Designing a minibinder for a SUKH-3 domain protein

A tryptophan on a β-strand marked the middle of the binding site on this target, a SUKH-3 domain containing protein from Streptomycetaceae. Tyrosines lay nearby, with an acidic loop on one flank and the C-terminal helix on the other. All structures and outcomes here came from computation, and none was measured in the laboratory.

Target sequence: MTREGRALPDGWTVDRLRAHSGDTRAVALCPDRLVYVEDGSGGDPEPLHPSYVLAFGELCLVDHDGEWYMGSLRDDGSVACWASYGSDLAEAIRSL

Starting binder, 88 residues: MEELARLIRRELEELAREEGLEAEIDVVYDPKTNWIPIYVEFRGRGYSARLTAHLASPKPGRSSEEYRNRILRAKESAERIIRARRAQ

The binder's third strand paired with the target backbone at Trp82 and Ser84, while its second helix ran from target Glu38 to the C-terminal region. Every mutation below was in the binder. Each mutant was compared with the baseline, the best design up to that point.

1. With L51Q, S77A and Q88N, predicted binding was weaker. Binder Leu51 had rested on target Tyr85, and binder Ser77 had hydrogen-bonded to that tyrosine and the Ser95 backbone. No reliable pose emerged, perhaps because glutamine was more polar than leucine and alanine lacked the hydroxyl.

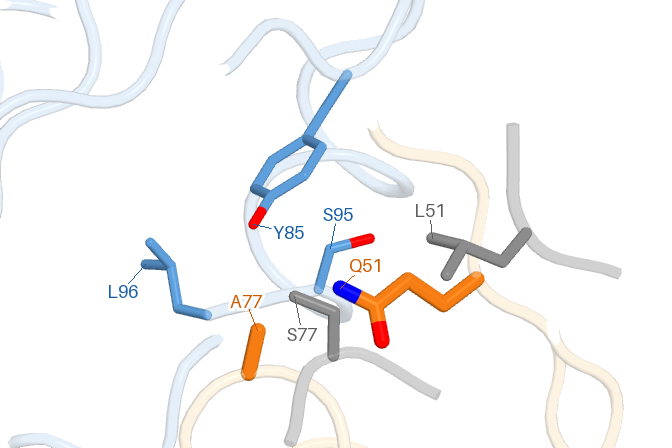
S77A and L51Q near target Tyr85 and Ser95, with old side chains gray, new ones orange and target residues blue. Only one of the repeated predictions is pictured each time, with dashes for its possible hydrogen bonds; the text follows the consensus of the predictions, so the two can differ.

2. W35Y and S57T gave a predicted loss. Binder Trp35 had covered target Val37, Tyr69, Trp82 and Ala83, whereas binder Ser57 only grazed the acidic loop. The mutant could not be placed reliably; a smaller ring may have covered that patch less well.

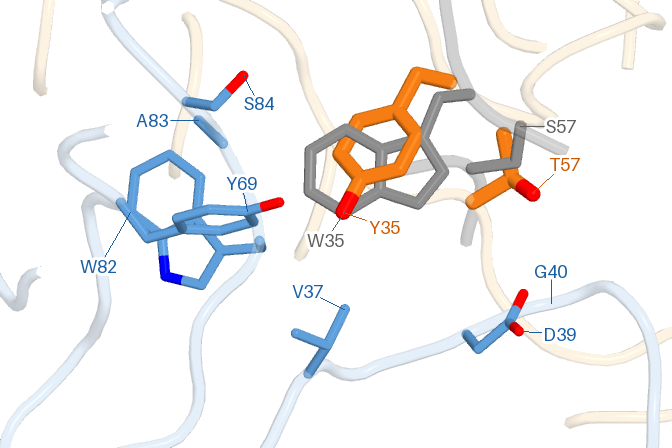
W35Y and S57T near target Val37, Asp39, Tyr69 and Trp82.

3. The pair W35Q and A84Q was computed to be unfavorable, and its pose was uncertain. Binder Ala84 had hardly reached target Arg94, so replacing the binder's broad indole ring with a polar amide was the likelier cause.

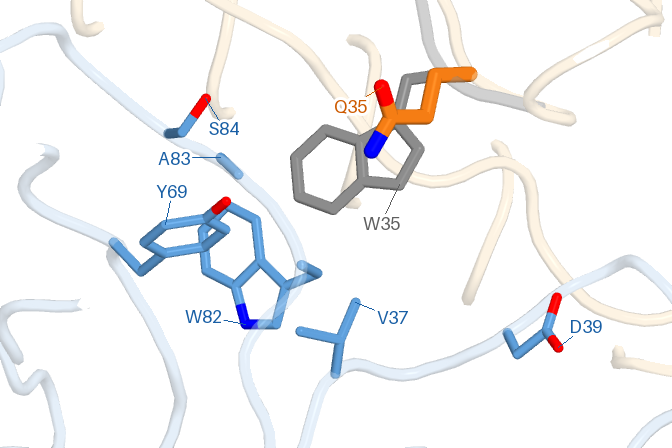
W35Q near target Val37, Tyr69, Trp82 and Ala83.

4. H54R with R62Q improved the modelled interface and became the baseline. Binder Arg54 kept the backbone hydrogen bond to target Ser84, leaned against that residue and added a salt bridge to Glu67. Arginine's reach and charge plausibly outweighed the loss of binder Arg62's bridge to target Glu38.

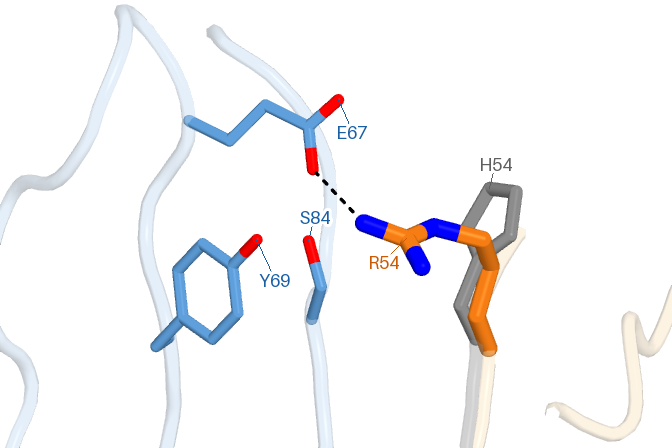
H54R near target Glu67, Tyr69 and Ser84.

5. N34Q, R70N and R73M brought a large predicted loss, with no dependable pose. Binder Asn34 had hydrogen-bonded to the target Gly40 backbone, and both binder arginines had lain against target Trp82. Arginine can suit an aromatic face through its long chain and flat, charged tip, a combination neither replacement offered.

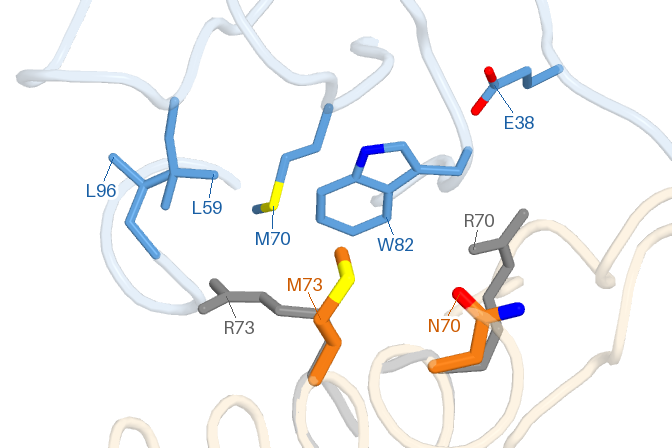
R73M and R70N, laid onto the earlier design's pose, near target Glu38, Met70 and Trp82.

6. The mutant carrying L51Y, R54E, L55V and R80Q was predicted to bind far more weakly. The original residues had contacted target Tyr85, Glu67, Ala83 and Leu96, respectively. Its placement was unresolved, but glutamate facing target Glu67 would have turned attraction into repulsion.

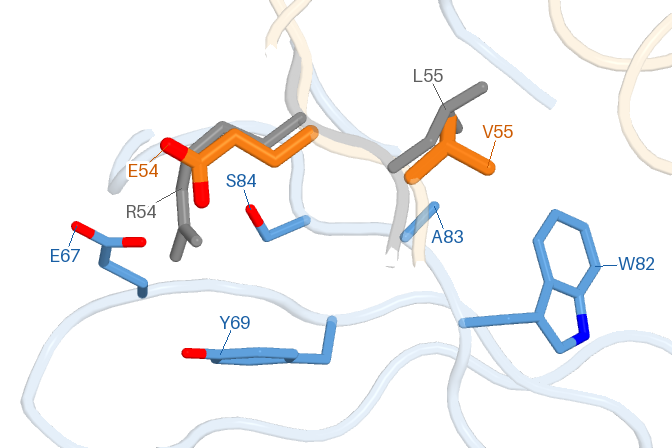
R54E and L55V near target Glu67, Ala83 and Ser84.

7. After W35Y, R73L and S77L, the modelled interface deteriorated sharply, leaving no trustworthy pose. Binder Trp35 and Arg73 had both touched target Trp82. Leucine also could not reproduce binder Ser77's hydrogen bonds to target Tyr85 and Ser95, and may have crowded them.

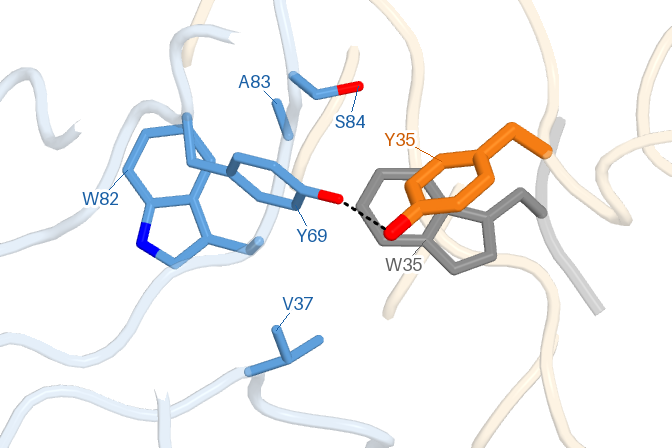
W35Y near target Val37, Tyr69, Trp82 and Ala83.

8. A56L and E66K produced a predicted gain, and both were carried forward. Binder Leu56 preserved the backbone pairing with target Trp82 and touched Glu38 in place of Asp39. Lys66 scarcely reached the target, but the binder's acid beside Glu38 was gone, and binder Arg70 now formed a salt bridge there. Relieved repulsion, better packing or both could explain the gain.

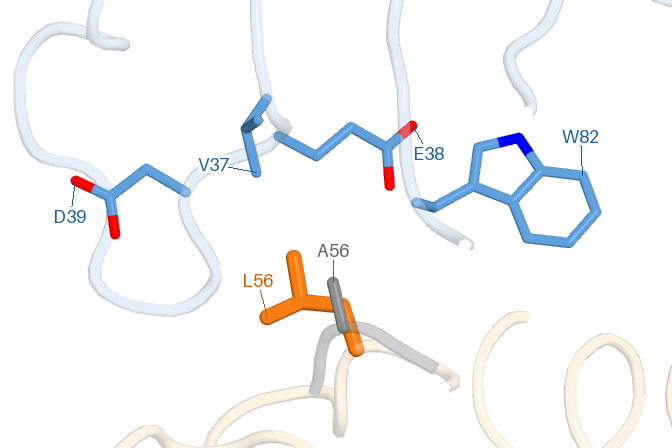
A56L near target Glu38, Asp39 and Trp82.

9. For W35A with K59R, predicted binding was much weaker. Binder Ala35 lost the contacts with target Tyr69, Trp82 and Ala83. Although binder Arg59 gained a hydrogen bond to the target Asp39 backbone, the pose shifted and binder Arg54 lost its salt bridge. The tryptophan had probably helped to hold the binder in position.

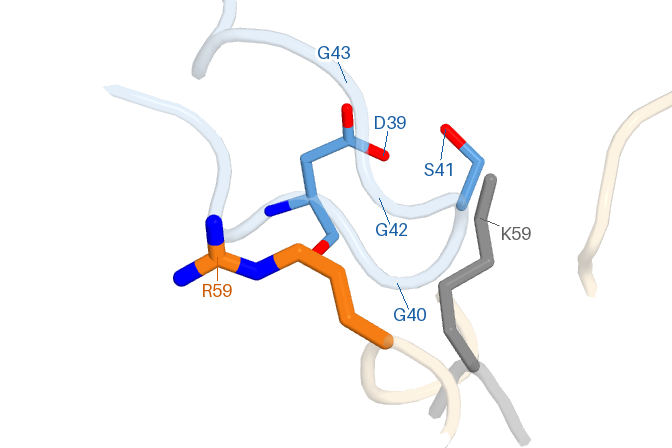
K59R near target Asp39, Gly40 and Ser41.

10. Together, L55A, Q62R, Y67E and S77A were computed to be highly unfavorable. Binder Leu55 had touched target Ala83, and binder Gln62 had hydrogen-bonded to the target Gly40 backbone. With the Ser77 hydroxyl also gone from the binder and the pose uncertain, the cause could not be isolated.

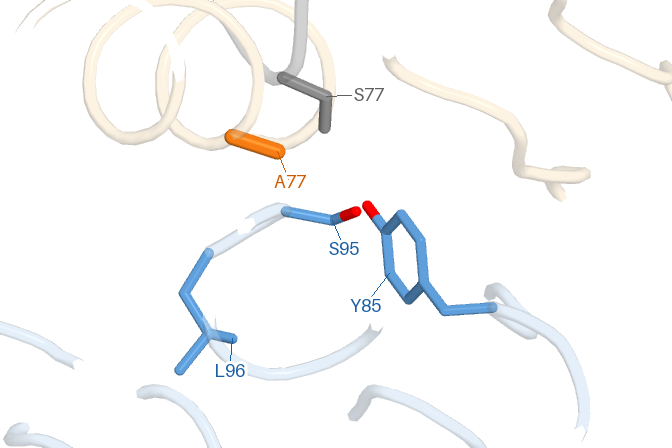
S77A near target Tyr85, Ser95 and Leu96.

11. E14R, R70I and R80D made predicted binding far weaker, and no convincing pose was found. Isoleucine could not replace binder Arg70's salt bridge to target Glu38. Binder Arg80 had hydrogen-bonded to the backbones of target Ser21 and C-terminal Leu96, where a short acid would probably be repelled.

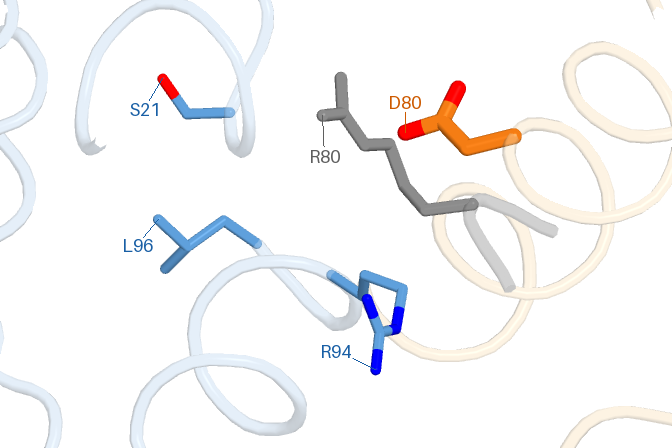
R80D, laid onto the earlier design's pose, near target Ser21, Arg94 and Leu96.

12. A large predicted loss followed R54Q, L56A, K59R and I81L. Strand pairing survived, but binder Gln54 lacked arginine's bonds to target Glu67 and Tyr69, and binder Ala56 did not reach target Glu38. New salt bridges from binder Lys66 and Arg70 to target Asp39 apparently could not compensate.

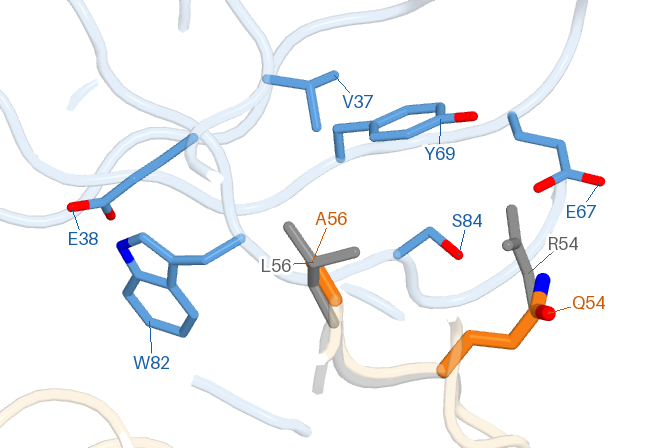
R54Q and L56A near target Glu38, Glu67, Tyr69 and Trp82.

13. With A53F and R70E, the modelled interface deteriorated severely. Binder Phe53 touched target Tyr85, as alanine had, while binder Glu70 lost hold of target Glu38 and Trp82. Charge reversal near the acidic loop was a likely cause, though the bulky phenylalanine may also have disturbed the fit.

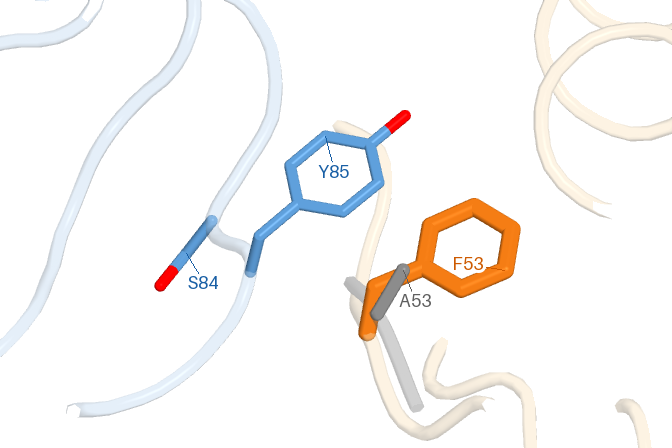
A53F near target Ser84 and Tyr85.

14. The combination L56R, K59R and R80L was predicted to bind more tightly and became the baseline. Binder Arg56 formed a salt bridge with target Glu46 and a hydrogen bond to the Glu38 backbone, while binder Arg59 and Lys66 engaged target Asp39. Binder Leu80 still touched target Leu96 but lost arginine's hydrogen bonds. A better match to the acidic loop may have covered that cost.

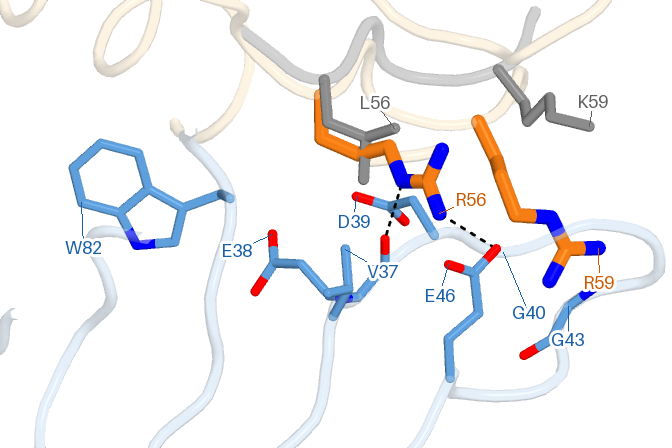
L56R and K59R near target Glu38, Asp39, Glu46 and Trp82.

15. K32Y, R56L, K66R and L80R were computed to be favorable, and all were kept. Binder Arg80 recovered the hydrogen bonds to target Ser21 and Leu96, and binder Asn69 and Arg73 gained contacts with target Trp82 and Tyr85, respectively. Yet the salt bridges from binder positions 56 and 66 vanished, and binder Tyr32 made no lasting contact, so the contacts explained the gain only partly.

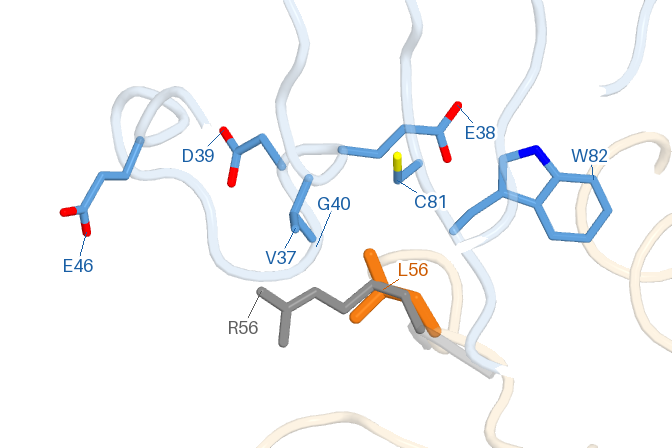
R56L near target Glu38, Glu46 and Trp82.

16. R59Q plus A84G weakened predicted binding. Binder Gln59 stayed against target Gly40 and Ser41 but lacked the salt bridge to Asp39. Binder Gly84 lost touch with target Arg94 and may have loosened the helix, since binder Arg85 also lost its bridge to target Glu91.

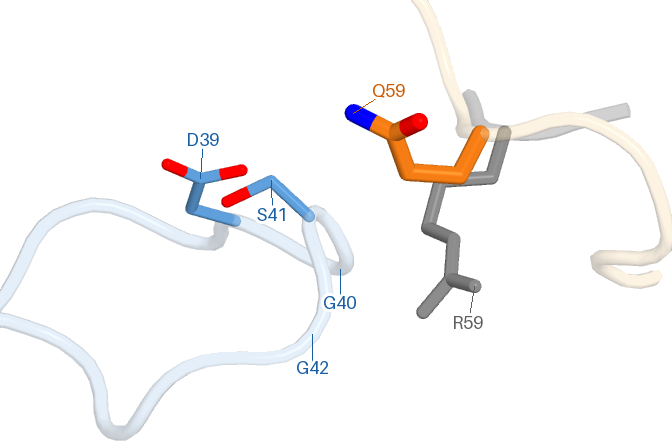
R59Q near target Asp39, Gly40 and Ser41.

17. L55I, N69E, R73Q and R86L led to a predicted loss. Binder Ile55, branched closer to the backbone than leucine, only brushed target Ala83. Binder Gln73 kept the hydrogen bond to target Tyr85 but fell short of Leu96, and the binder's bridge to target Glu91 broke. Looser packing was a plausible reason.

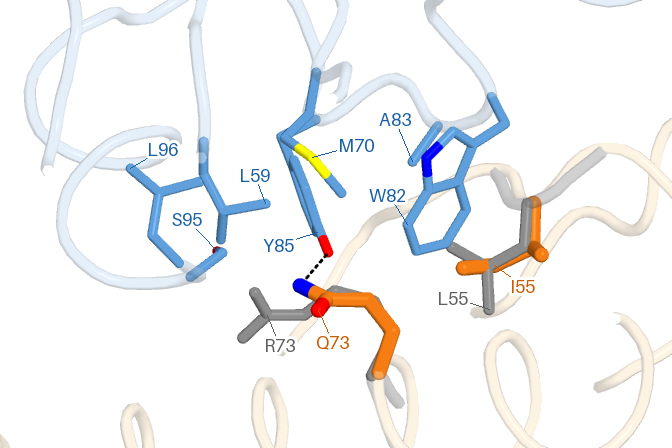
R73Q and L55I near target Trp82, Ala83, Tyr85 and Leu96.

18. With R54Y, N69I, R80V and I81H, predicted binding was far weaker and the pose undetermined. Tyrosine could not supply binder Arg54's salt bridge to target Glu67, nor valine the hydrogen bonds of binder Arg80. The other replaced residues had touched target Trp82, Arg94 and Ser95, so the damage may have been shared.

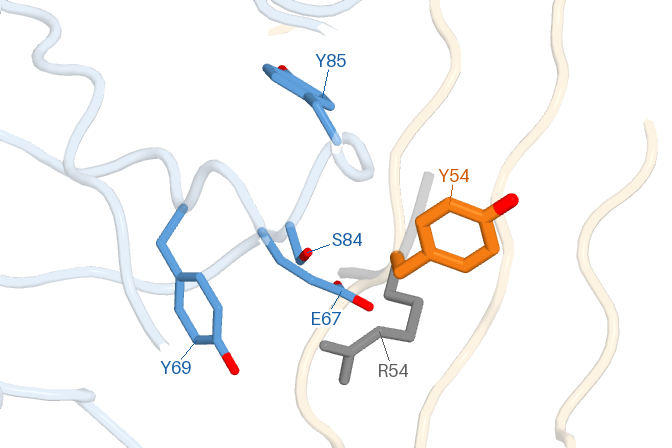
R54Y near target Glu67, Tyr69 and Ser84.

Mutant 15 was the best overall, with a confidently modelled interface and much stronger predicted binding than the start. It carried K32Y, H54R, A56L, K59R, R62Q and E66R.

Final binder: MEELARLIRRELEELAREEGLEAEIDVVYDPYTNWIPIYVEFRGRGYSARLTARLLSPRPGQSSERYRNRILRAKESAERIIRARRAQ

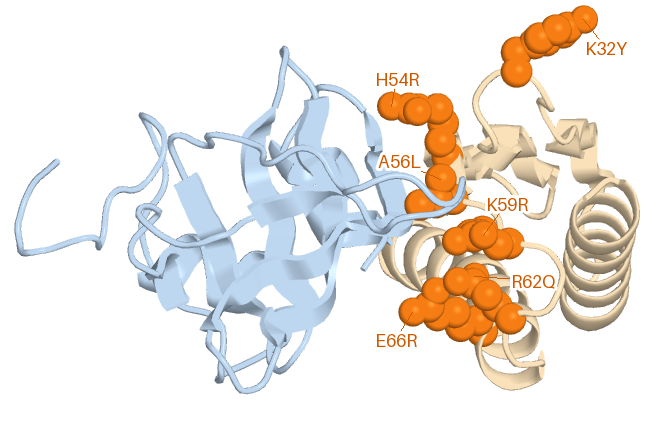
The final complex, with the target pale blue, the binder pale orange and side chains that differ from the start as orange spheres.

Because mutations always came in groups, the preferences at single positions remained inferences. The predictions favored strand pairing from binder positions 54 and 56 to target Ser84 and Trp82, supported by binder Trp35 over the aromatic patch and binder Leu55 against target Ala83. Position 56 accommodated leucine or arginine. They favored binder arginines at 54 for target Glu67, at 59 for Asp39, at 70 for Glu38 and Trp82, and at 73 across Trp82 and Tyr85. Near the target's C-terminus, they favored a small hydroxyl at binder position 77 and arginine at 80, although leucine was tolerated at 80. The changes to avoid, on these predictions, were shrinking binder Trp35, removing the Ser77 hydroxyl, and placing acids at binder positions 54, 66, 70 or 80.